The target is a Tim44-like domain-containing protein from Burkholderiaceae, possibly a single domain of it: MKNDKRTDSFLTFARTSFLLMQRLWDAGDMEQIRKLVSARLQSRLERDLAARGDRINHTEVKRLDLELIPNSADEIGATVSVRFRGEMREDTDAAIERFEDIWHFLRIDNNEDGWQIDDIEIVI

The starting binder is a 126-residue nanobody: QVQLQESGGGLVQAGGSLRLSCAASGSLDGIYTMGWYRQAPGKEREFVAGIGSGGYAVYADSVKGRFTISRDNAKNTVYLQMNSLKPEDTAVYYCAVTFSSFGDRKPPVASNVDYWGQGTQVTVSS

Computed backbone of the complex, before any changes:
């Protein structure tokens, strides 16, 4: 029972993080993205954003479902993985497409309540 | 930059099994799916199965339950175990890598593939 409240709180945080990352990515705001992601993921996103160029993207999330993925280390709180699935439009004129991502969150050692996005897997 | 080497194709009777392998050389840096497409004579290349960098698999409906994709990260190699083969599975099978980005997800269609292997023939006789 008590762990259910922590799980719900984490999934609320994860949902907020997902939507914020979409907005920051659309705007090309790498400065703010750097505050949310690990150095490893930051390097990958910087390369991807540079390849996009100066275009402003407009992502519209139509449906978003979250599921916590069991992880051998998640009981200690070092890592947490979340499946995001739903439907989105990647740009103004794009079709609505199904998507599935798996995001890996890593606890920041010197911030007991802090998490960073360490890796993103795009399943579809 | 990425080179893909397939193996494991051949001739097999209906109901039989084959295992395809694809070894990648070069840098697989980024968010990607590695997998298999196939092309039957007179048809377009179609998605068969893919596996993401973290090991999660996706299958075309026509092969679900019969084919299994897996990955050996130490060898940068993916495998396609094909069971219960049918004559309709006869095709050239191509290993493929597609890079996606966080804001540019790529559906599994041939036009989105960044790197192709040379292909390996699978022939299923009745």

Numbering runs sequentially along each chain, with no antibody scheme. All structures and binding outcomes here are computed predictions, and none has been measured.

The site spans helices and strands. From the binder's CDR3 loop, F102 nestles among target M21, Q22, W25, L45, W103 and I120, while R105 forms salt bridges with target E90 and D101. In CDR1, D29 pairs with target R47 and I31 rests on target I122. CDR2 lies along the target strand carrying E121 and V123. Mutations are always in the binder, and each mutant is built from and compared with the reference, the best design so far.

Is the G103K/D104N mutant expected to bind the target worse? Prediction: no, about equally.

Both CDR3 residues start with only glancing contacts. K103 lies against target W25, hydrogen-bonds to target Q22 and T59, and forms a salt bridge with target E90. However, N104 finds no steady partner, and binder R105 loses its packing on target M88. Gains and losses may cancel, so new contacts alone need not mean progress. The starting design remains the reference.

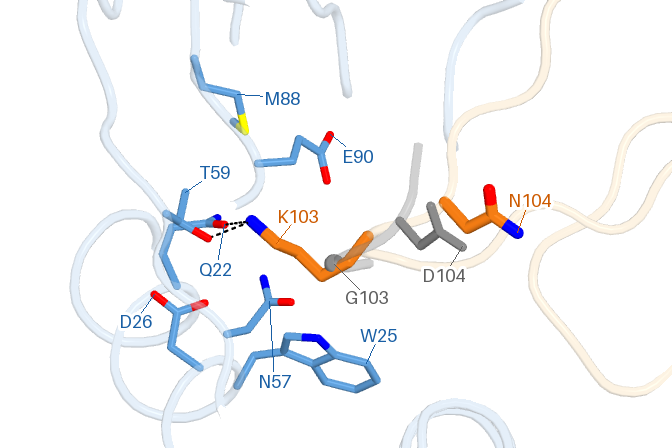
G103K and D104N near target Q22, W25, T59 and E90, with old side chains in gray, new ones in orange and target residues in blue. In every panel, a dashed line is a polar contact in that particular model; the discussion ignores those that don't recur across predictions.

Does G54Q/G103P leave predicted binding unchanged? Prediction: no, binding goes down.

In the reference, G54 of CDR2 makes a backbone hydrogen bond to target E121. The mutant cannot be placed reliably on the target, so it has no contacts to interpret. Proline restricts the backbone far more than glycine and might distort CDR3, but either mutation could be responsible. Neither is kept.

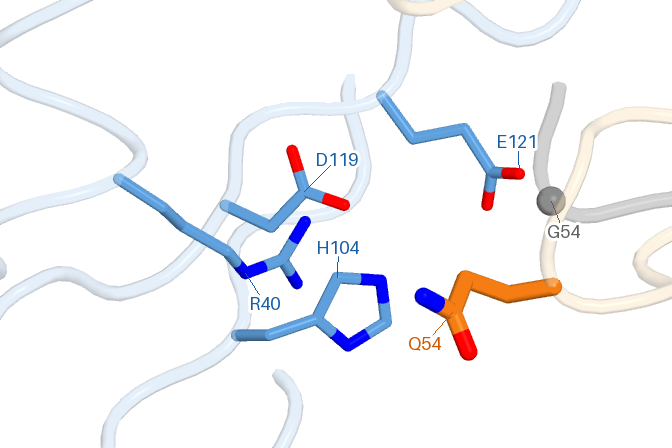
G54Q beside target R40, H104, D119 and E121.

Is V58T/S100H worth pursuing? Prediction: not for binding, which stays about the same.

Threonine resembles valine in size, and at position 58 in CDR2 it shifts the contact from target V123 to I124. In CDR3, H100 leans on target I122 just as serine does. Similar packing fits a similar outcome, and the reference stands.

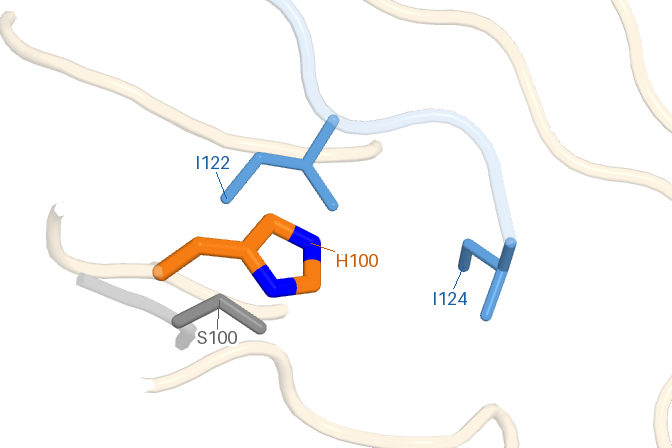
S100H next to target I122 and I124.

Will the modelled G103V/R105N mutant bind worse? Prediction: yes, worse.

Binder R105 packs against target M88 and I122 while pairing with the acidic E90 and D101. Asparagine is short and neutral and cannot make those salt bridges. That is a plausible cause, although the model yields no trustworthy pose and a branched valine at 103 may also strain the loop. Both are dropped.

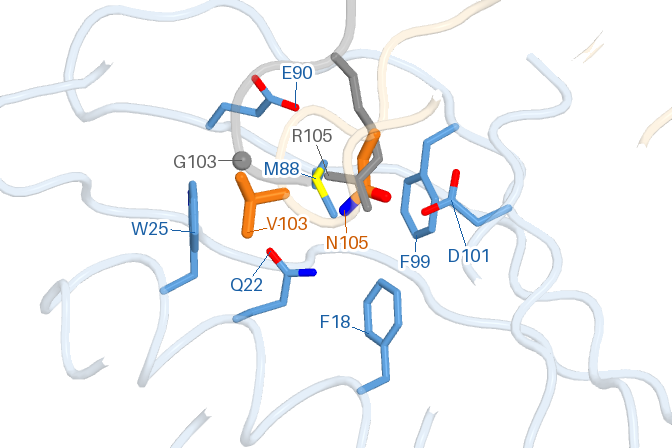
R105N and G103V among target Q22, W25, M88, E90 and D101.

Is computed binding unaffected by G30K/D104W? Prediction: no, it falls.

In the reference, G30 of CDR1 only grazes target R44, and D104 only grazes target E90. Lysine could bring a positive charge near that arginine, and tryptophan may be too bulky for its place in CDR3. With the mutant's position uncertain, both explanations are guesses. The reference is unchanged.

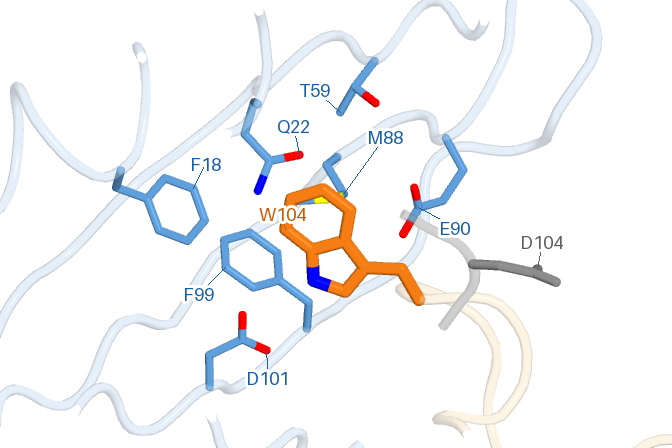
D104W, with the mutant laid onto the reference pose, near target Q22, T59, M88 and E90.

Is I31L/R105N worth taking further? Prediction: no, it binds worse.

Leucine is a conservative replacement for the isoleucine resting on target I122, whereas asparagine again removes the charge that pairs with target E90 and D101. No dependable pose emerges. Suspicion falls on R105N, which this mutant shares with an earlier setback, though it is not tested alone. Neither mutation is retained.

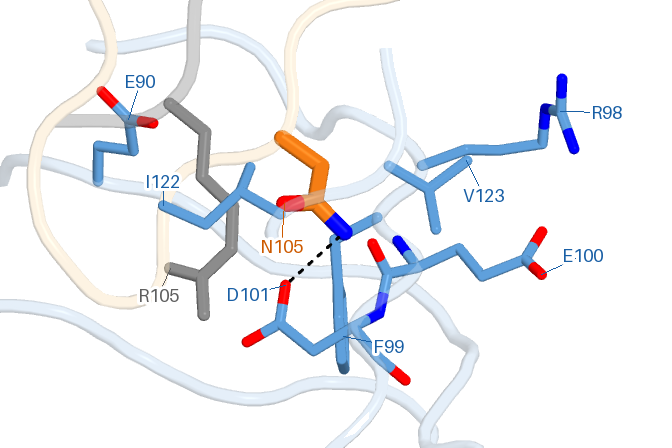
R105N near target E90, D101 and I122.

Is T33R/S100Q expected to bind the target worse? Prediction: no, better.

In CDR1, T33 brushes target I122, and R33 merely brushes target I124 instead. Q100 packs on target I122, as serine does. Longer side chains might cover this strand more fully, but the contacts do not really explain the gain. Both mutations enter the reference.

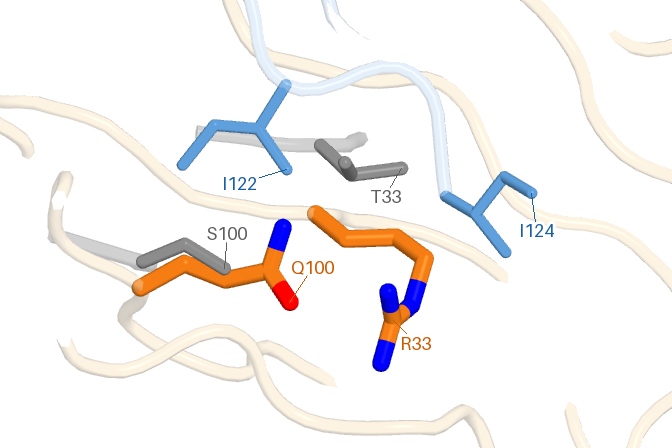
S100Q and T33R beside target I122 and I124.

Does I31F/G54R leave predicted binding where it is? Prediction: no, binding goes up.

Where I31 reaches only target I122, F31 spreads across target L41, R44, L45, D48, I120 and I122. Its ring appears to fill a largely hydrophobic patch between helix and strand. G54, in only faint contact with target E121 in this reference, becomes an arginine that packs on target H104, D119 and E121, forms a salt bridge with D119 and makes a backbone hydrogen bond to E121. The acidic surroundings seem to suit it despite the nearby positive charge of target R40.

Elsewhere, binder D29 regains its salt bridge with target R47, V58 reaches target I124, and Q100 hydrogen-bonds to the backbone of target I122. The two mutations share the credit and are carried forward.

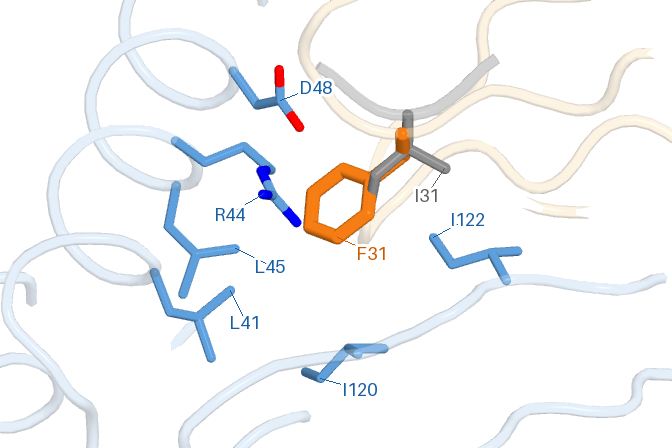
I31F among target L41, R44, L45, D48, I120 and I122.

Is R54G/Q100L worth pursuing? Prediction: no, it binds worse.

Returning to glycine removes the salt bridge with target D119 and leaves just a light touch on E121. L100 still packs on target I122, but its side chain cannot hydrogen-bond to the backbone there. Binder P108 picks up target I124, while D29 loses target R47 and F31 loses target L41. The lost polar contacts probably outweigh any relief from no longer facing target R40. The reference keeps R54 and Q100.

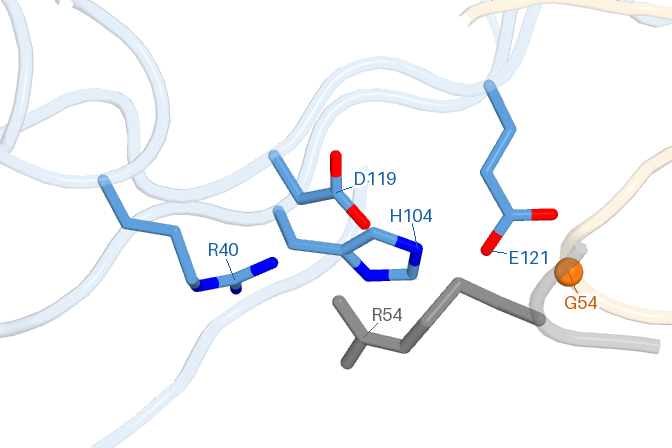
R54G beside target R40, H104, D119 and E121.

Is V58I/R105P going to bind worse in the model? Prediction: yes, far worse.

P105 holds on to target M88 but gives up I122 and the salt bridges with E90 and D101. I58 scarcely meets target V123, whereas valine packs on both V123 and I124. The damage spreads, with binder D29 losing target R47, and F31 and S101 losing target D48. Every mutant lacking R105 has fared poorly, which suggests it is an anchor, although each carries another mutation. This pair is discarded.

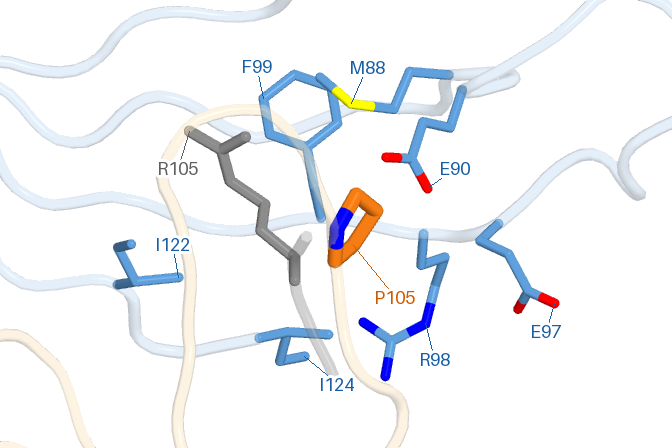
R105P near target M88, E90 and I122.

Does computed binding stay the same with S101R/F102Y? Prediction: no, it rises.

In CDR3, R101 keeps serine's contact with target D48 and extends to A51, with no salt bridge modelled. Y102 stays against target M21, W25 and L45, though no longer W103 or I120. It adds a hydrogen bond to target Q22 and a backbone hydrogen bond to target D48. Tyrosine plausibly suits a hydrophobic pocket with a polar rim, but its effect cannot be separated from that of R101. Both join the reference.

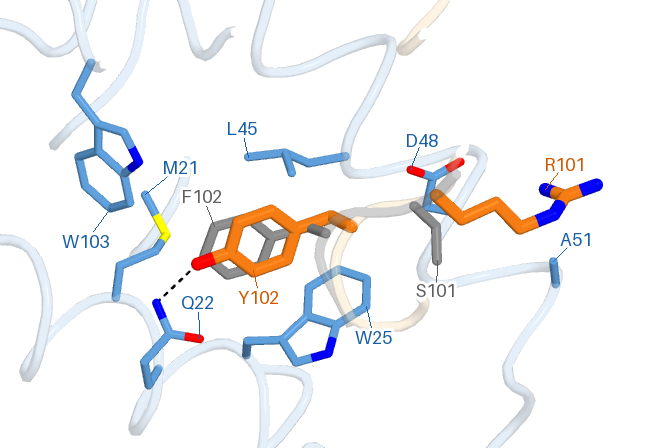
F102Y and S101R among target M21, Q22, W25, L45, D48 and A51.

Is V58N worth taking further? Prediction: yes, it binds better.

This mutation comes alone, so the gain is its own. N58 keeps target V123 and releases I124, which binder R105 and P108 now pack against. Binder R33 packs on target V123 instead of hydrogen-bonding to its backbone, Q100 loses its hydrogen bond to target I122, and F31 loses target D48. Asparagine may let the loops settle differently around the strand's end, but this mixed exchange offers no clear reason. The mutant becomes the reference.

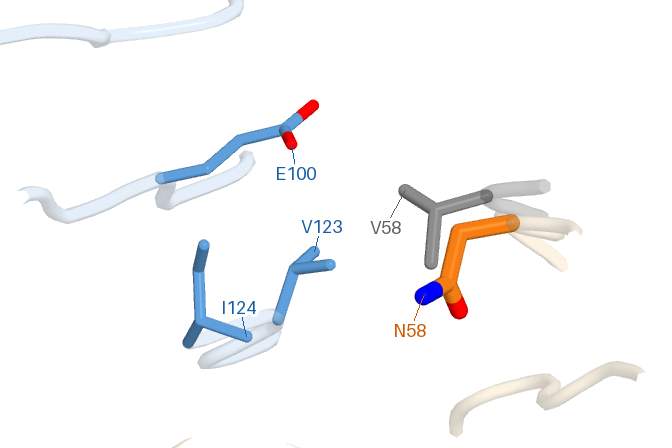
V58N beside target E100, V123 and I124.

Is R33K/S53L expected to bind the target worse? Prediction: yes, far worse.

In the reference, S53 of CDR2 hydrogen-bonds to target D119. Leucine has no hydroxyl to do so and only skims target E121. K33 trades packing on target V123 for a hydrogen bond to its backbone.

The neighbours shift too. Binder R54 loses the salt bridge it now makes with target D118 and sits close to target R40, Y56 loses a hydrogen bond to target R83, and F31 leaves target I122. New packing by Y56 and N58 does not appear to compensate. A disrupted CDR2 network is a likely cause, though R33K may contribute. Both are rejected.

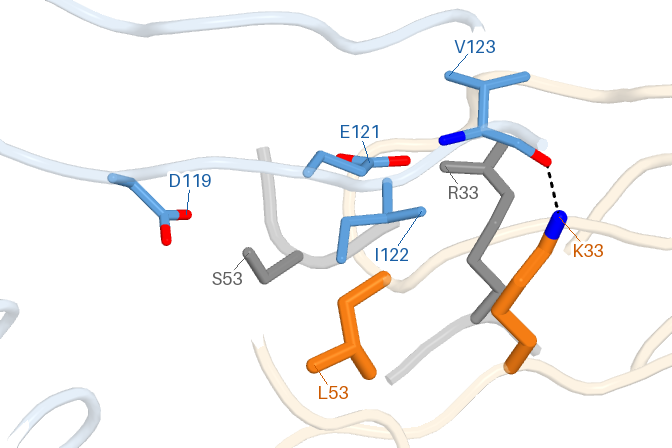
R33K and S53L along target D119, E121, I122 and V123.

Does F31A/Y56K leave predicted binding unchanged? Prediction: no, it drops sharply.

A31 reaches only target R44, vacating the hydrophobic patch. In CDR2, Y56 packs on target R83, I102 and V123, hydrogen-bonds to R83 and E100, and makes a backbone hydrogen bond to E121. K56 retains only target I102. Binder Y102 gains target I120, while R105 loses target I124. Removing either ring could be costly, and both stay in the reference.

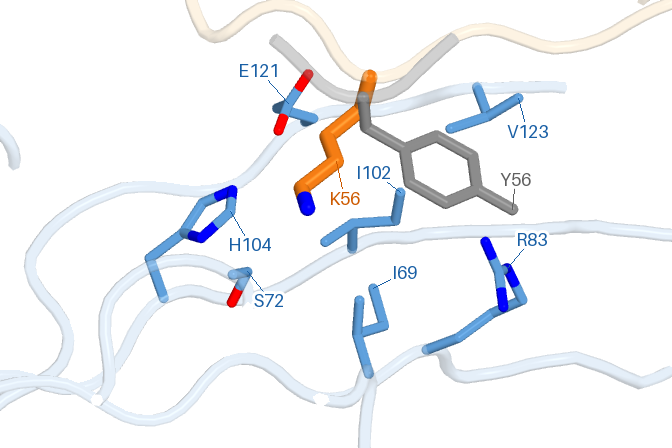
Y56K near target R83, I102, E121 and V123.

Is F31Y/Y102W worth pursuing? Prediction: no, it binds far worse.

Y31 hydrogen-bonds to the backbone of target I122 but abandons target L41, L45 and I120, perhaps because its hydroxyl is unwelcome among them. W102 touches more of its pocket, including target M21, W103, I120 and I122, and swaps the hydrogen bond with target Q22 for one with D101. Despite some new contacts elsewhere, binder D29, R54 and Y56 lose their polar links to target R47, D118 and R83. The larger rings may push the interface out of register, and neither is kept.

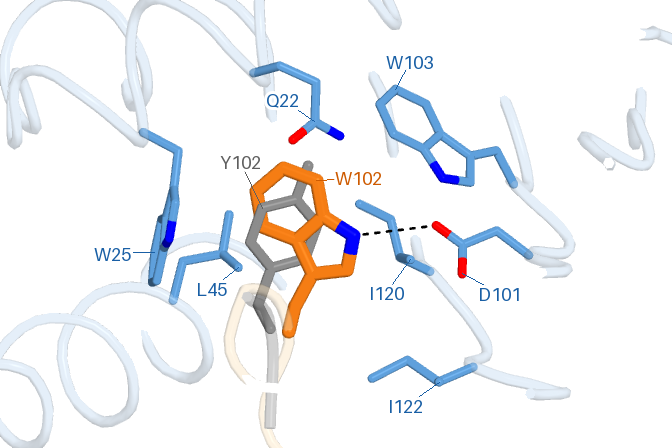
Y102W among target Q22, W25, L45, D101, W103, I120 and I122.

The best design overall carries I31F, T33R, G54R, V58N, S100Q, S101R and F102Y. It is predicted to bind far better than the start, and its interface is modelled with confidence.

Its sequence is: QVQLQESGGGLVQAGGSLRLSCAASGSLDGFYRMGWYRQAPGKEREFVAGIGSRGYANYADSVKGRFTISRDNAKNTVYLQMNSLKPEDTAVYYCAVTFQRYGDRKPPVASNVDYWGQGTQVTVSS

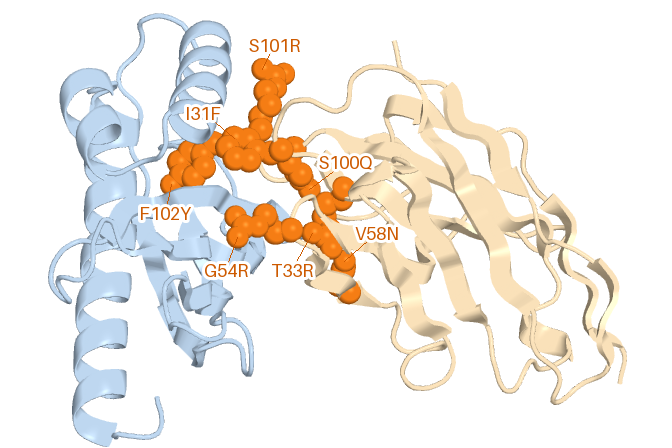
The whole final complex, with the target in pale blue, the binder in pale orange and side chains that differ from the start as orange spheres.

For this target, the predictions favor aromatic anchors supported by well-placed charges. Binder position 31 suits phenylalanine against target L41, L45, I120 and I122. Position 102 suits tyrosine, packing on target W25 and L45 and hydrogen-bonding to Q22, and tyrosine at 56 spans target R83, I102 and V123. Arginine is favored at 105, facing target E90 and D101, and at 54, facing target D118 and D119, with a small hydrogen-bonding serine beside it at 53. Binder D29 complements target R47. Around the edges, the preferred residues are R33, N58 and Q100 along the target's final strand and R101 over target D48.

The predictions argue against replacing R105, stripping the rings from 31 and 56, enlarging those at 31 and 102 together, or putting leucine at 53. Only V58N is tested alone, so the other preferences are inferred from paired mutations and their contacts.